# Reshaping a nanobody's interface with a staphylococcal regulator

The target is an XRE family transcriptional regulator from Staphylococcus.

Target sequence: MEYRNLENLKETLLEHAQELLKGLRNSEYTVQEISESSGIHQQQIYAYKDNRRNINNARFETLIKFENAYIYINNKQN

Starting nanobody, numbered sequentially along the chain: QVQLVESGGGLVQSGDSLRLSCTASGRNSNILLMGWYRQAPGKRRELVADILLSGTIKYADSVKGRFTISRDNTKDTVYLQMNSLKPEDTAVYYCNAFSANDLRDYWGKGTQVTVSS

Predicted complex (target, then binder):
Amino acid sequence: MEYRNLENLKETLLEHAQELLKGLRNSEYTVQEISESSGIHQQQIYAYKDNRRNINNARFETLIKFENAYIYINNKQN
Amino acid sequence: QVQLVESGGGLVQSGDSLRLSCTASGRNSNILLMGWYRQAPGKRRELVADILLSGTIKYADSVKGRFTISRDNTKDTVYLQMNSLKPEDTAVYYCNAFSANDLRDYWGKGTQVTVSS
């Protein structure tokens, strides 16, 4: 695994998670929808929504889970 | 395990076009990211383009406007349309896939692209 630049992937996933949280704060969808599509517990999602947890510090695996929600939301709105 | 099968590549003249394709197959079907890297002799392997399952695309600056990446998520197949080829594009092109289930990359065997002036 000599060539994969996971930092570029992580940066993109982070941007998607930030966009998702922005829509959540604007009530474009519910915490329940994000929780069900990501597999992240609602309490954790509320923590990110309300800035009690910093998304910039999220683990890579957490960002992958948010990406599942990102895909779900984009498919639903399209 | 994921297996990557590439096609395309060849010898063309400056200004020509080529289309590469690559299909990921195997037990692990959660392929989050697919893309293309290239390596010219004596140079490091560099990203050409990649595309996420969500549709987000990234290009190397050197290929923007000339190359187009696309993906068929139902077939786990990635394509690279290479237009306006230059001798500087000469390299071995490698298909890459990142599996979210394995948290690891997979690589194709590579296909030679040679652009003569």

The structures, and every judgment that a swap strengthens, weakens or preserves binding, are computed rather than measured.

## The CDR loops against the target's helices

The first variant carries A100S in the binder's CDR3, where alanine only grazes target I64. Applied to the starting design, A100S is predicted to be about binding-neutral. Serine grazes the same residue, while binder Y37 loses its hydrogen bond to target R4. An added hydroxyl seems to offer little here on its own, and the starting design remains the running best.

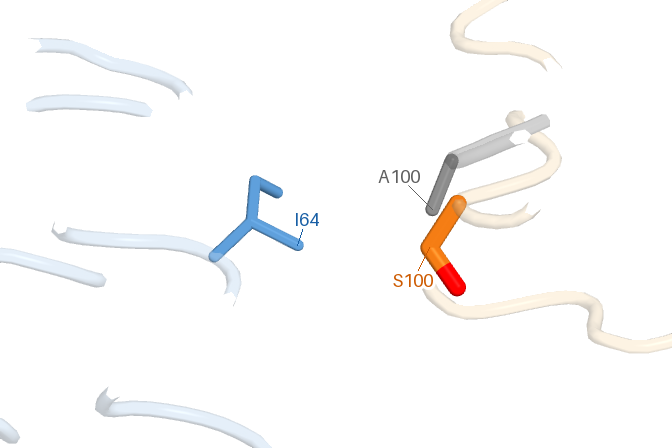
A100S beside target I64, with the old side chain in gray, the new one in orange and the target in blue. Here and below, any dashes link polar atoms that lie close in one sampled model; only those that persist from model to model count as bonds in the text.

In L33M/L53E/R104P, the outgoing L33 of CDR1 rests against target R4 and L9, L53 of CDR2 rests against target I71, and R104 of CDR3 has no steady partner. In summary, the prediction is a setback. The variant has no reliable placement on the target, so contacts cannot explain the result. A carboxylate beside isoleucine or a backbone constrained by proline could each be costly, and none of the swaps is kept.

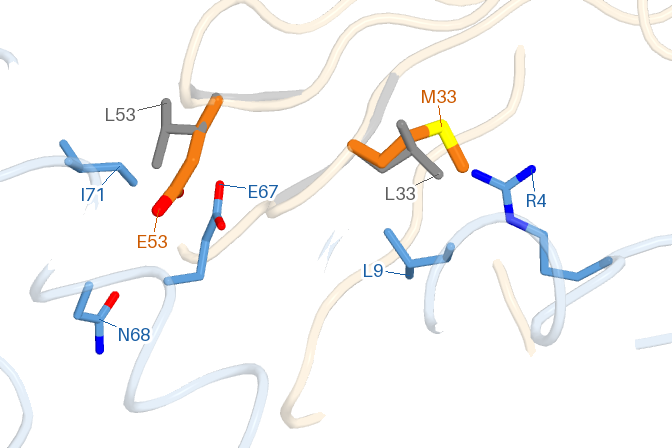
L33M and L53E, laid onto the earlier design's pose, with target R4, L9, E67, N68 and I71.

L32V shortens a CDR1 leucine that lies against target L13. When this swap is modeled, the complex is destabilized, so leucine stays. No dependable bound arrangement emerges. Valine is a carbon shorter and branches closer to the backbone, so it may fail to reach the hydrophobic surface that leucine covers.

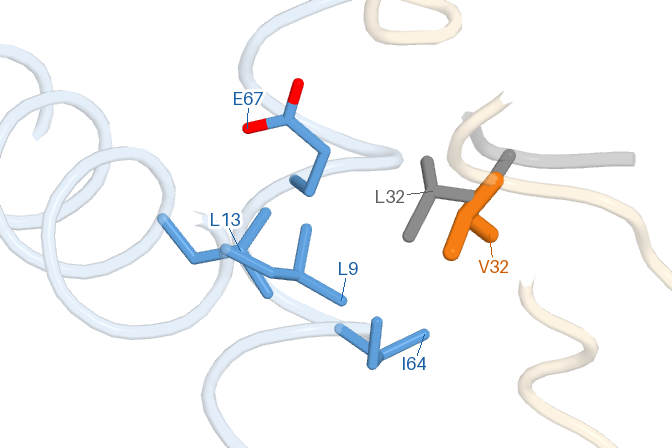
L32V among target L9, L13, I64 and E67.

The next variant is K58R/A100S/D105Q. Binder K58 in CDR2 brushes target N8, A100 brushes target I64, and D105 in CDR3 lies against target R4 and forms a salt bridge with it. Introducing these swaps raises the binder's predicted affinity, and the variant becomes the running best.

R58 now packs against target N8 and hydrogen-bonds to target T12, Q105 settles on target L6, and S100 still only brushes target I64. Target R4 also loses its contacts with binder L33, Y37 and D50, the last a salt bridge. The new contacts may outweigh these losses, since exposed salt bridges often contribute little, but no single swap can take the credit.

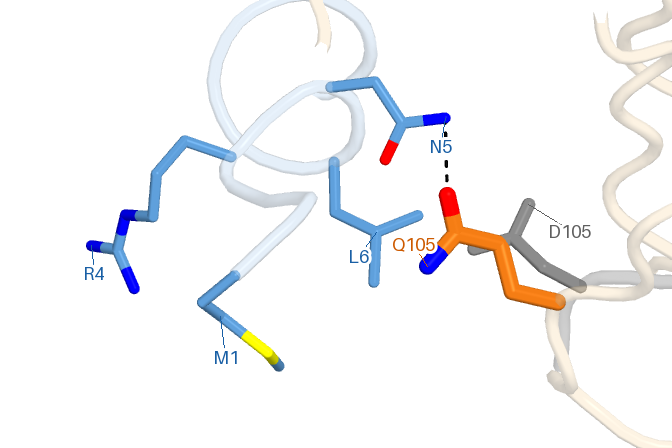
D105Q with target M1, R4, N5 and L6.

## Around target I64, N68 and I71

L53K/S99N replaces the leucine lying on target I71 and a CDR3 serine with no lasting target contact. According to the structural model, the pair increases binding, and both swaps join the running best. K53 still lies on target I71, N99 finds no steady partner, and binder S100 now packs against target I64. Lysine may supply hydrophobic contact through its methylenes while leaving its charge in water, or asparagine may adjust CDR3. This variant cannot separate the two ideas.

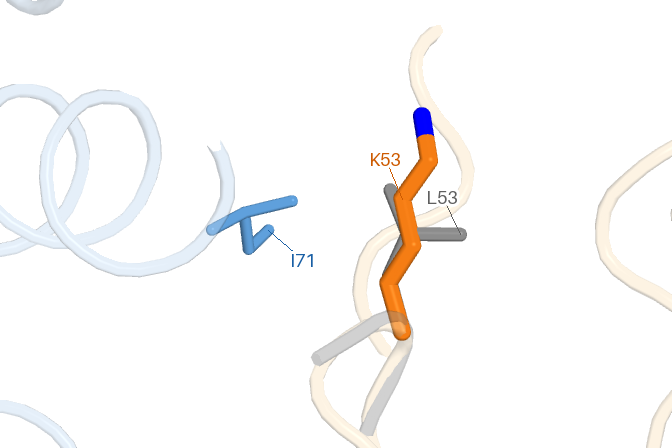
L53K beside target I71.

N30G/K53S/S100V alters a CDR1 asparagine that hydrogen-bonds to target N68, the lysine on target I71 and the serine on target I64. The modeled interface after these swaps is plausibly far less stable, and the running best stands. The binder's position is too uncertain to read new contacts. Glycine cannot make the side-chain hydrogen bond, serine has little reach and valine may crowd its site, so any of them could contribute.

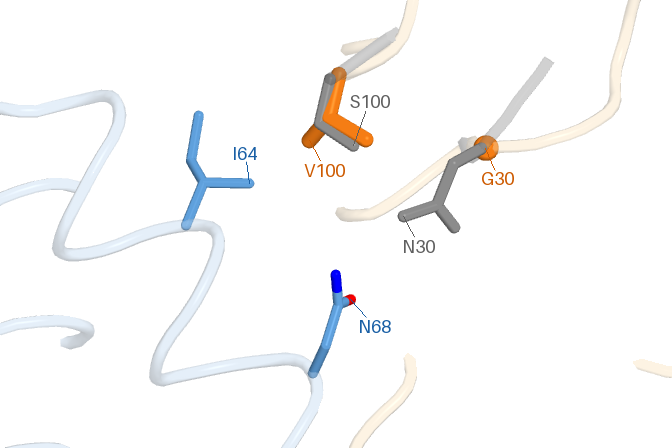
S100V and N30G with target I64 and N68.

K53V changes only the lysine resting on target I71. Applied to the running best, it is predicted to disfavor binding, and lysine is retained. Valine still contacts target I71, and binder Y37 gains packing against target N5, so the contacts do not explain the decline. Perhaps a long, flexible side chain with a polar tip suits this spot better than a short, branched one.

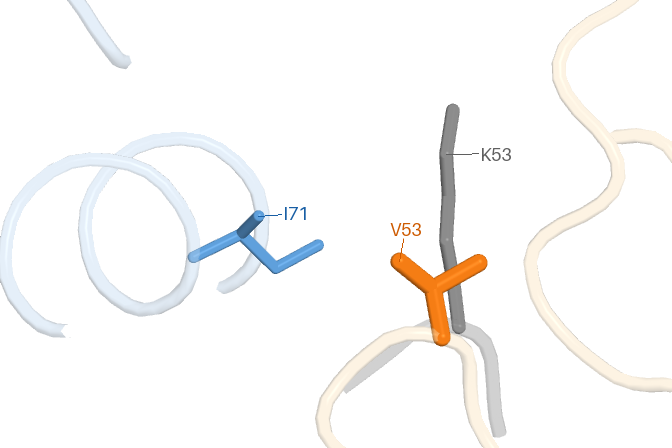
K53V next to target I71.

K53L/R58K/S100A restores the starting residues where K53 meets target I71, R58 meets target N8 and S100 meets target I64. The computed summary is a setback, so the reversions are dropped. Leucine keeps the contact with target I71, but K58 only skims target N8 and E11, and A100 only skims target I64. This looser fit may account for the loss, even though binder Q105 gains a hydrogen bond to target N5.

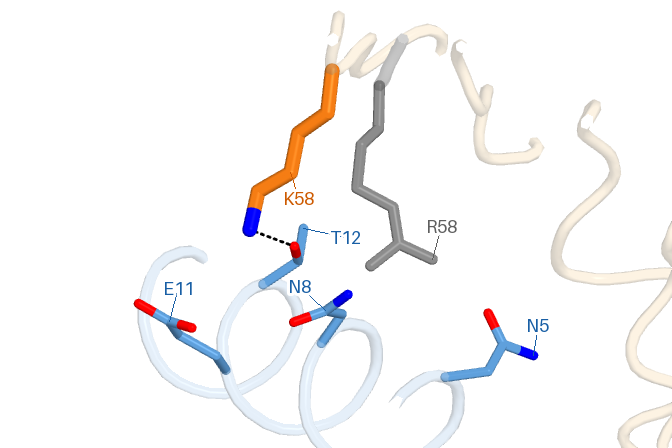
R58K with target N5, N8, E11 and T12.

## Target E61 and the helix face around L9

In L33P/L103R, the outgoing L33 lightly touches target L9, and L103 of CDR3 leans on target E61. When the pair is modeled, the complex is greatly destabilized, and neither swap is adopted. No trustworthy pose results. Arginine might seem a natural partner for glutamate, but proline removes a backbone hydrogen-bond donor and could distort CDR1, leaving arginine's own effect unknown.

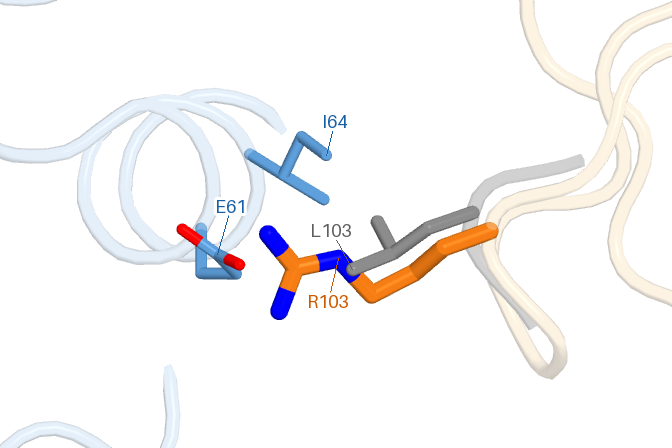
L103R, superimposed on the earlier design's pose, with target E61 and I64.

L52I/S54N/L103Y involves both CDR2 and CDR3. Binder L52 packs against target L9 and T12, S54 hydrogen-bonds to target E67 and lies against target Y70, and L103 contacts target E61. Introducing these swaps sharply lowers the expected affinity, and the running best is unchanged.

I52 keeps leucine's partners and Y103 spans target E61 and I64, but N54 gives up serine's contacts for a hydrogen bond to target H16. Binder T56 loses its own bond to that histidine and S100 loses its packing on target I64, while Y37 and Q105 gain contacts with target N5. The rearranged hydrogen bonds of CDR2 are a plausible cause, though no swap is isolated.

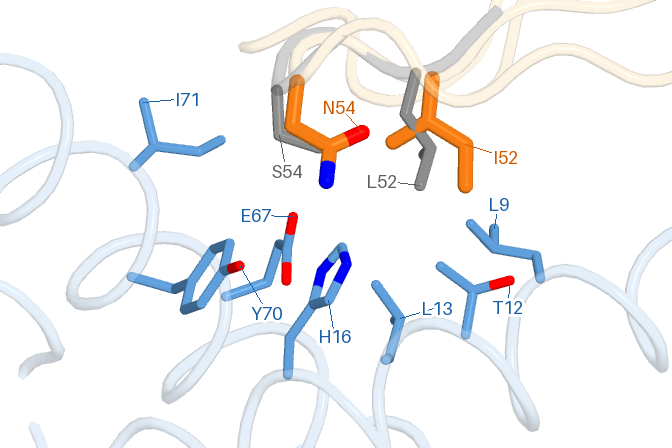
L52I and S54N with target L9, T12, L13, H16, E67, Y70 and I71.

R58K/L103E/Q105D replaces the arginine on target N8, the leucine on target E61 and a glutamine that at this stage only brushes target E2, N5 and L6. According to the structural model, the combination greatly decreases binding, and it is set aside. The variant cannot be placed with confidence. Repulsion is a reasonable guess, because the new carboxylates would sit near target E61 and E2.

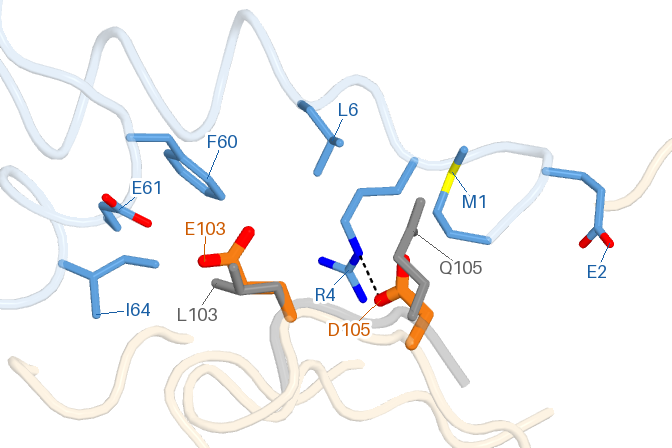
Q105D and L103E with target M1, E2, R4, L6, F60, E61 and I64.

L52V trims the CDR2 leucine that contacts target L9 and T12. The modeled interface after this swap is plausibly far more stable, and the variant becomes the running best. Valine keeps the packing against target L9 but not T12, and binder L32 gains contact with target I64. The smaller side chain may let the neighboring loop seat more closely. The same substitution is unfavorable in the model at binder position 32, which shows how much its value depends on the surroundings.

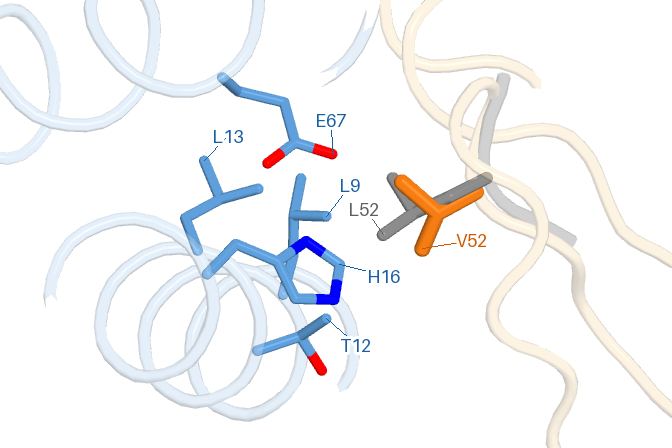
L52V among target L9, T12, L13, H16 and E67.

## The hydrophobic patch of target L6, L9, F60 and I64

Next comes L33W/S54L/L103N. In the running best, L33 packs against target N5 and L9, S54 hydrogen-bonds to target E67 while touching target Y70 and I71, and L103 rests on target E61. Applied to that design, the swaps are predicted to disfavor binding strongly and are not kept. There is no convincing pose to inspect. Tryptophan may be too bulky, leucine cannot replace serine's hydroxyl, and asparagine offers less nonpolar surface.

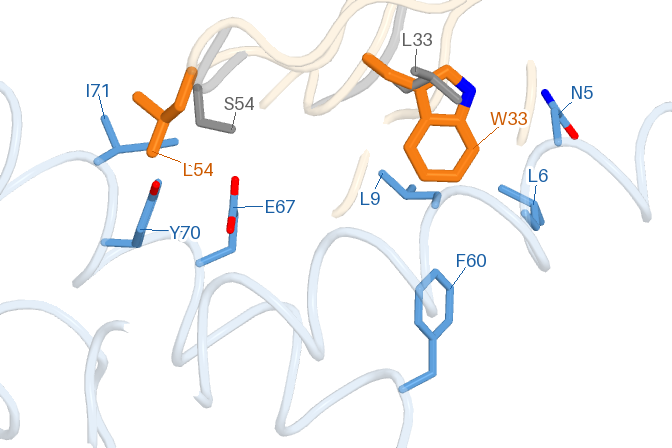
S54L and L33W, laid onto the earlier design's pose, with target N5, L6, L9, F60, E67, Y70 and I71.

F98W enlarges the CDR3 ring that nestles among target L6, L9, F60 and I64. In summary, the prediction is a large setback, and phenylalanine stays. Although the bound geometry is unresolved, the loss belongs to this swap alone. Phenylalanine probably fits closely where the two target helices meet, leaving little room for a wider indole and its polar NH.

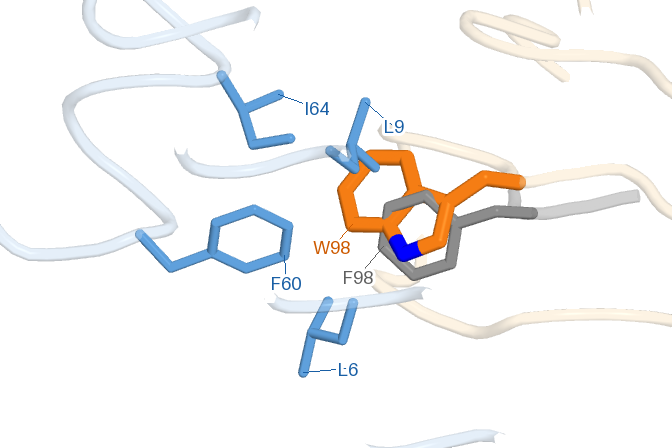
F98W among target L6, L9, F60 and I64.

L33F/S100F puts aromatic rings in place of the leucine on target N5 and L9 and the serine on target I64. When these swaps are modeled, the complex is severely destabilized, so the running best carries on without them. The model finds no clear way to seat the variant. Both sites already meet the target, and either ring could hold the surfaces apart despite having hydrophobic neighbors.

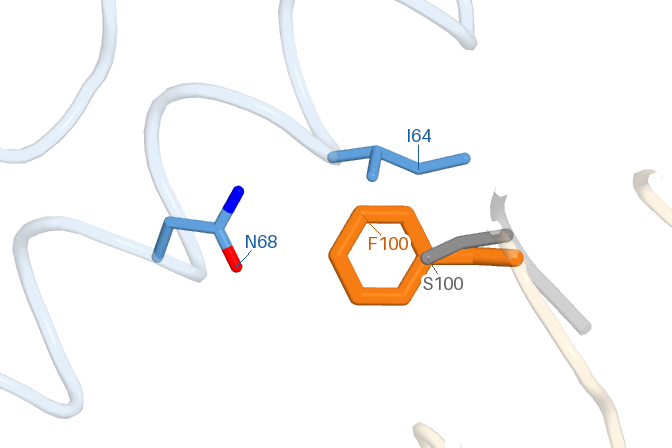
S100F beside target I64 and N68.

## The flanks of CDR2, at target N8 and Y70

R58V/S100G shrinks the arginine lying on target N8 and the serine lying on target I64. Introducing the pair greatly lowers predicted affinity, and neither swap is carried forward. V58 makes no lasting target contact and G100 only grazes target I64, although binder S54 gains a hydrogen bond to target H16. Lost packing at one or both sites is the likely cost, and glycine may also loosen CDR3.

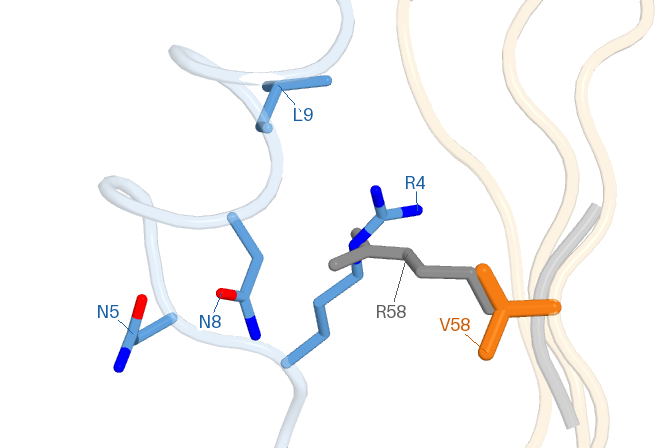
R58V with target R4, N5, N8 and L9.

K53R/S54L changes the lysine on target I71 and the adjacent serine, which hydrogen-bonds to target E67 and touches target Y70 and I71. According to the structural model, the pair greatly decreases binding, so the running best is retained.

R53 stays on target I71, while L54 packs against target Y70, I71 and N74 and makes a backbone hydrogen bond with target H16. Binder L32 adds contacts with target L9 and E67, and D50 bonds to target N8. However, the serine's bond to target E67 disappears, as does the bond from binder T56 to target H16. Both also vanish in the variant containing S54N, suggesting that they matter more than the added contacts, although position 54 is never changed alone.

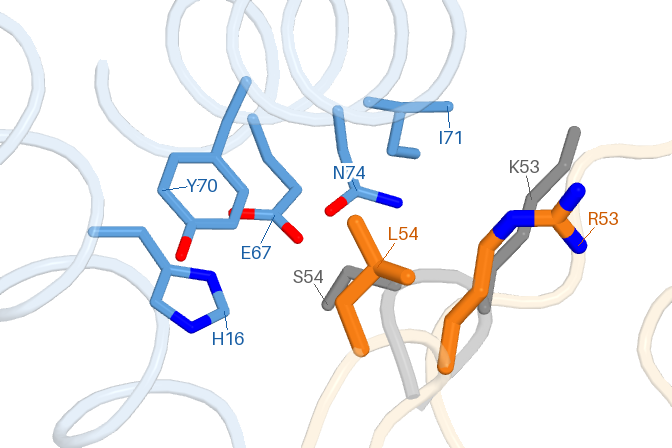
S54L and K53R with target H16, E67, Y70, I71 and N74.

## The interface as a whole

The overall best design carries L52V/L53K/K58R/S99N/A100S/D105Q. It is predicted to bind far better than the starting nanobody, and its interface is modeled with confidence.

Final sequence: QVQLVESGGGLVQSGDSLRLSCTASGRNSNILLMGWYRQAPGKRRELVADIVKSGTIRYADSVKGRFTISRDNTKDTVYLQMNSLKPEDTAVYYCNAFNSNDLRQYWGKGTQVTVSS

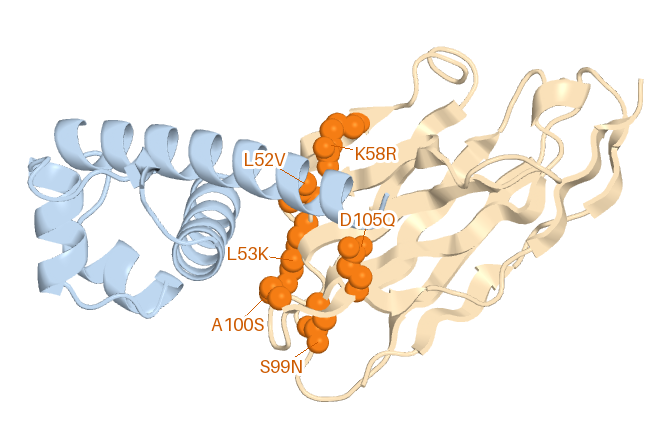
The final complex, with the target in pale blue, the binder in pale orange and the side chains that differ from the start as orange spheres.

The predictions favor a closely fitted hydrophobic center. Binder F98 sits among target L6, L9, F60 and I64, L32 reaches target L13 and I64, and a compact V52 meets target L9. Single swaps support each of these size preferences, along with lysine over valine at binder position 53, against target I71.

The surrounding preferences rest on grouped swaps and modeled contacts, so they are less certain. The favored design keeps leucines at 33 and 103, against target L9 and E61 respectively, a small S100 on target I64 and a long R58 on target N8. Neutral polar side chains supply the hydrogen bonds: N30 to target N68, S54 to target E67, T56 to target H16, and Y37, N96 and Q105 to target N5. In the binder's framework, R45 adds a salt bridge to target E2.

The predictions argue against enlarging binder F98 or shortening L32. More tentatively, they discourage aromatics or proline at 33, bulk at 54 or 100, a short side chain at 58, and acidic residues at 103 and 105. Overall, they favor side chains that fit the available space and preserve the hydrogen bonds around it.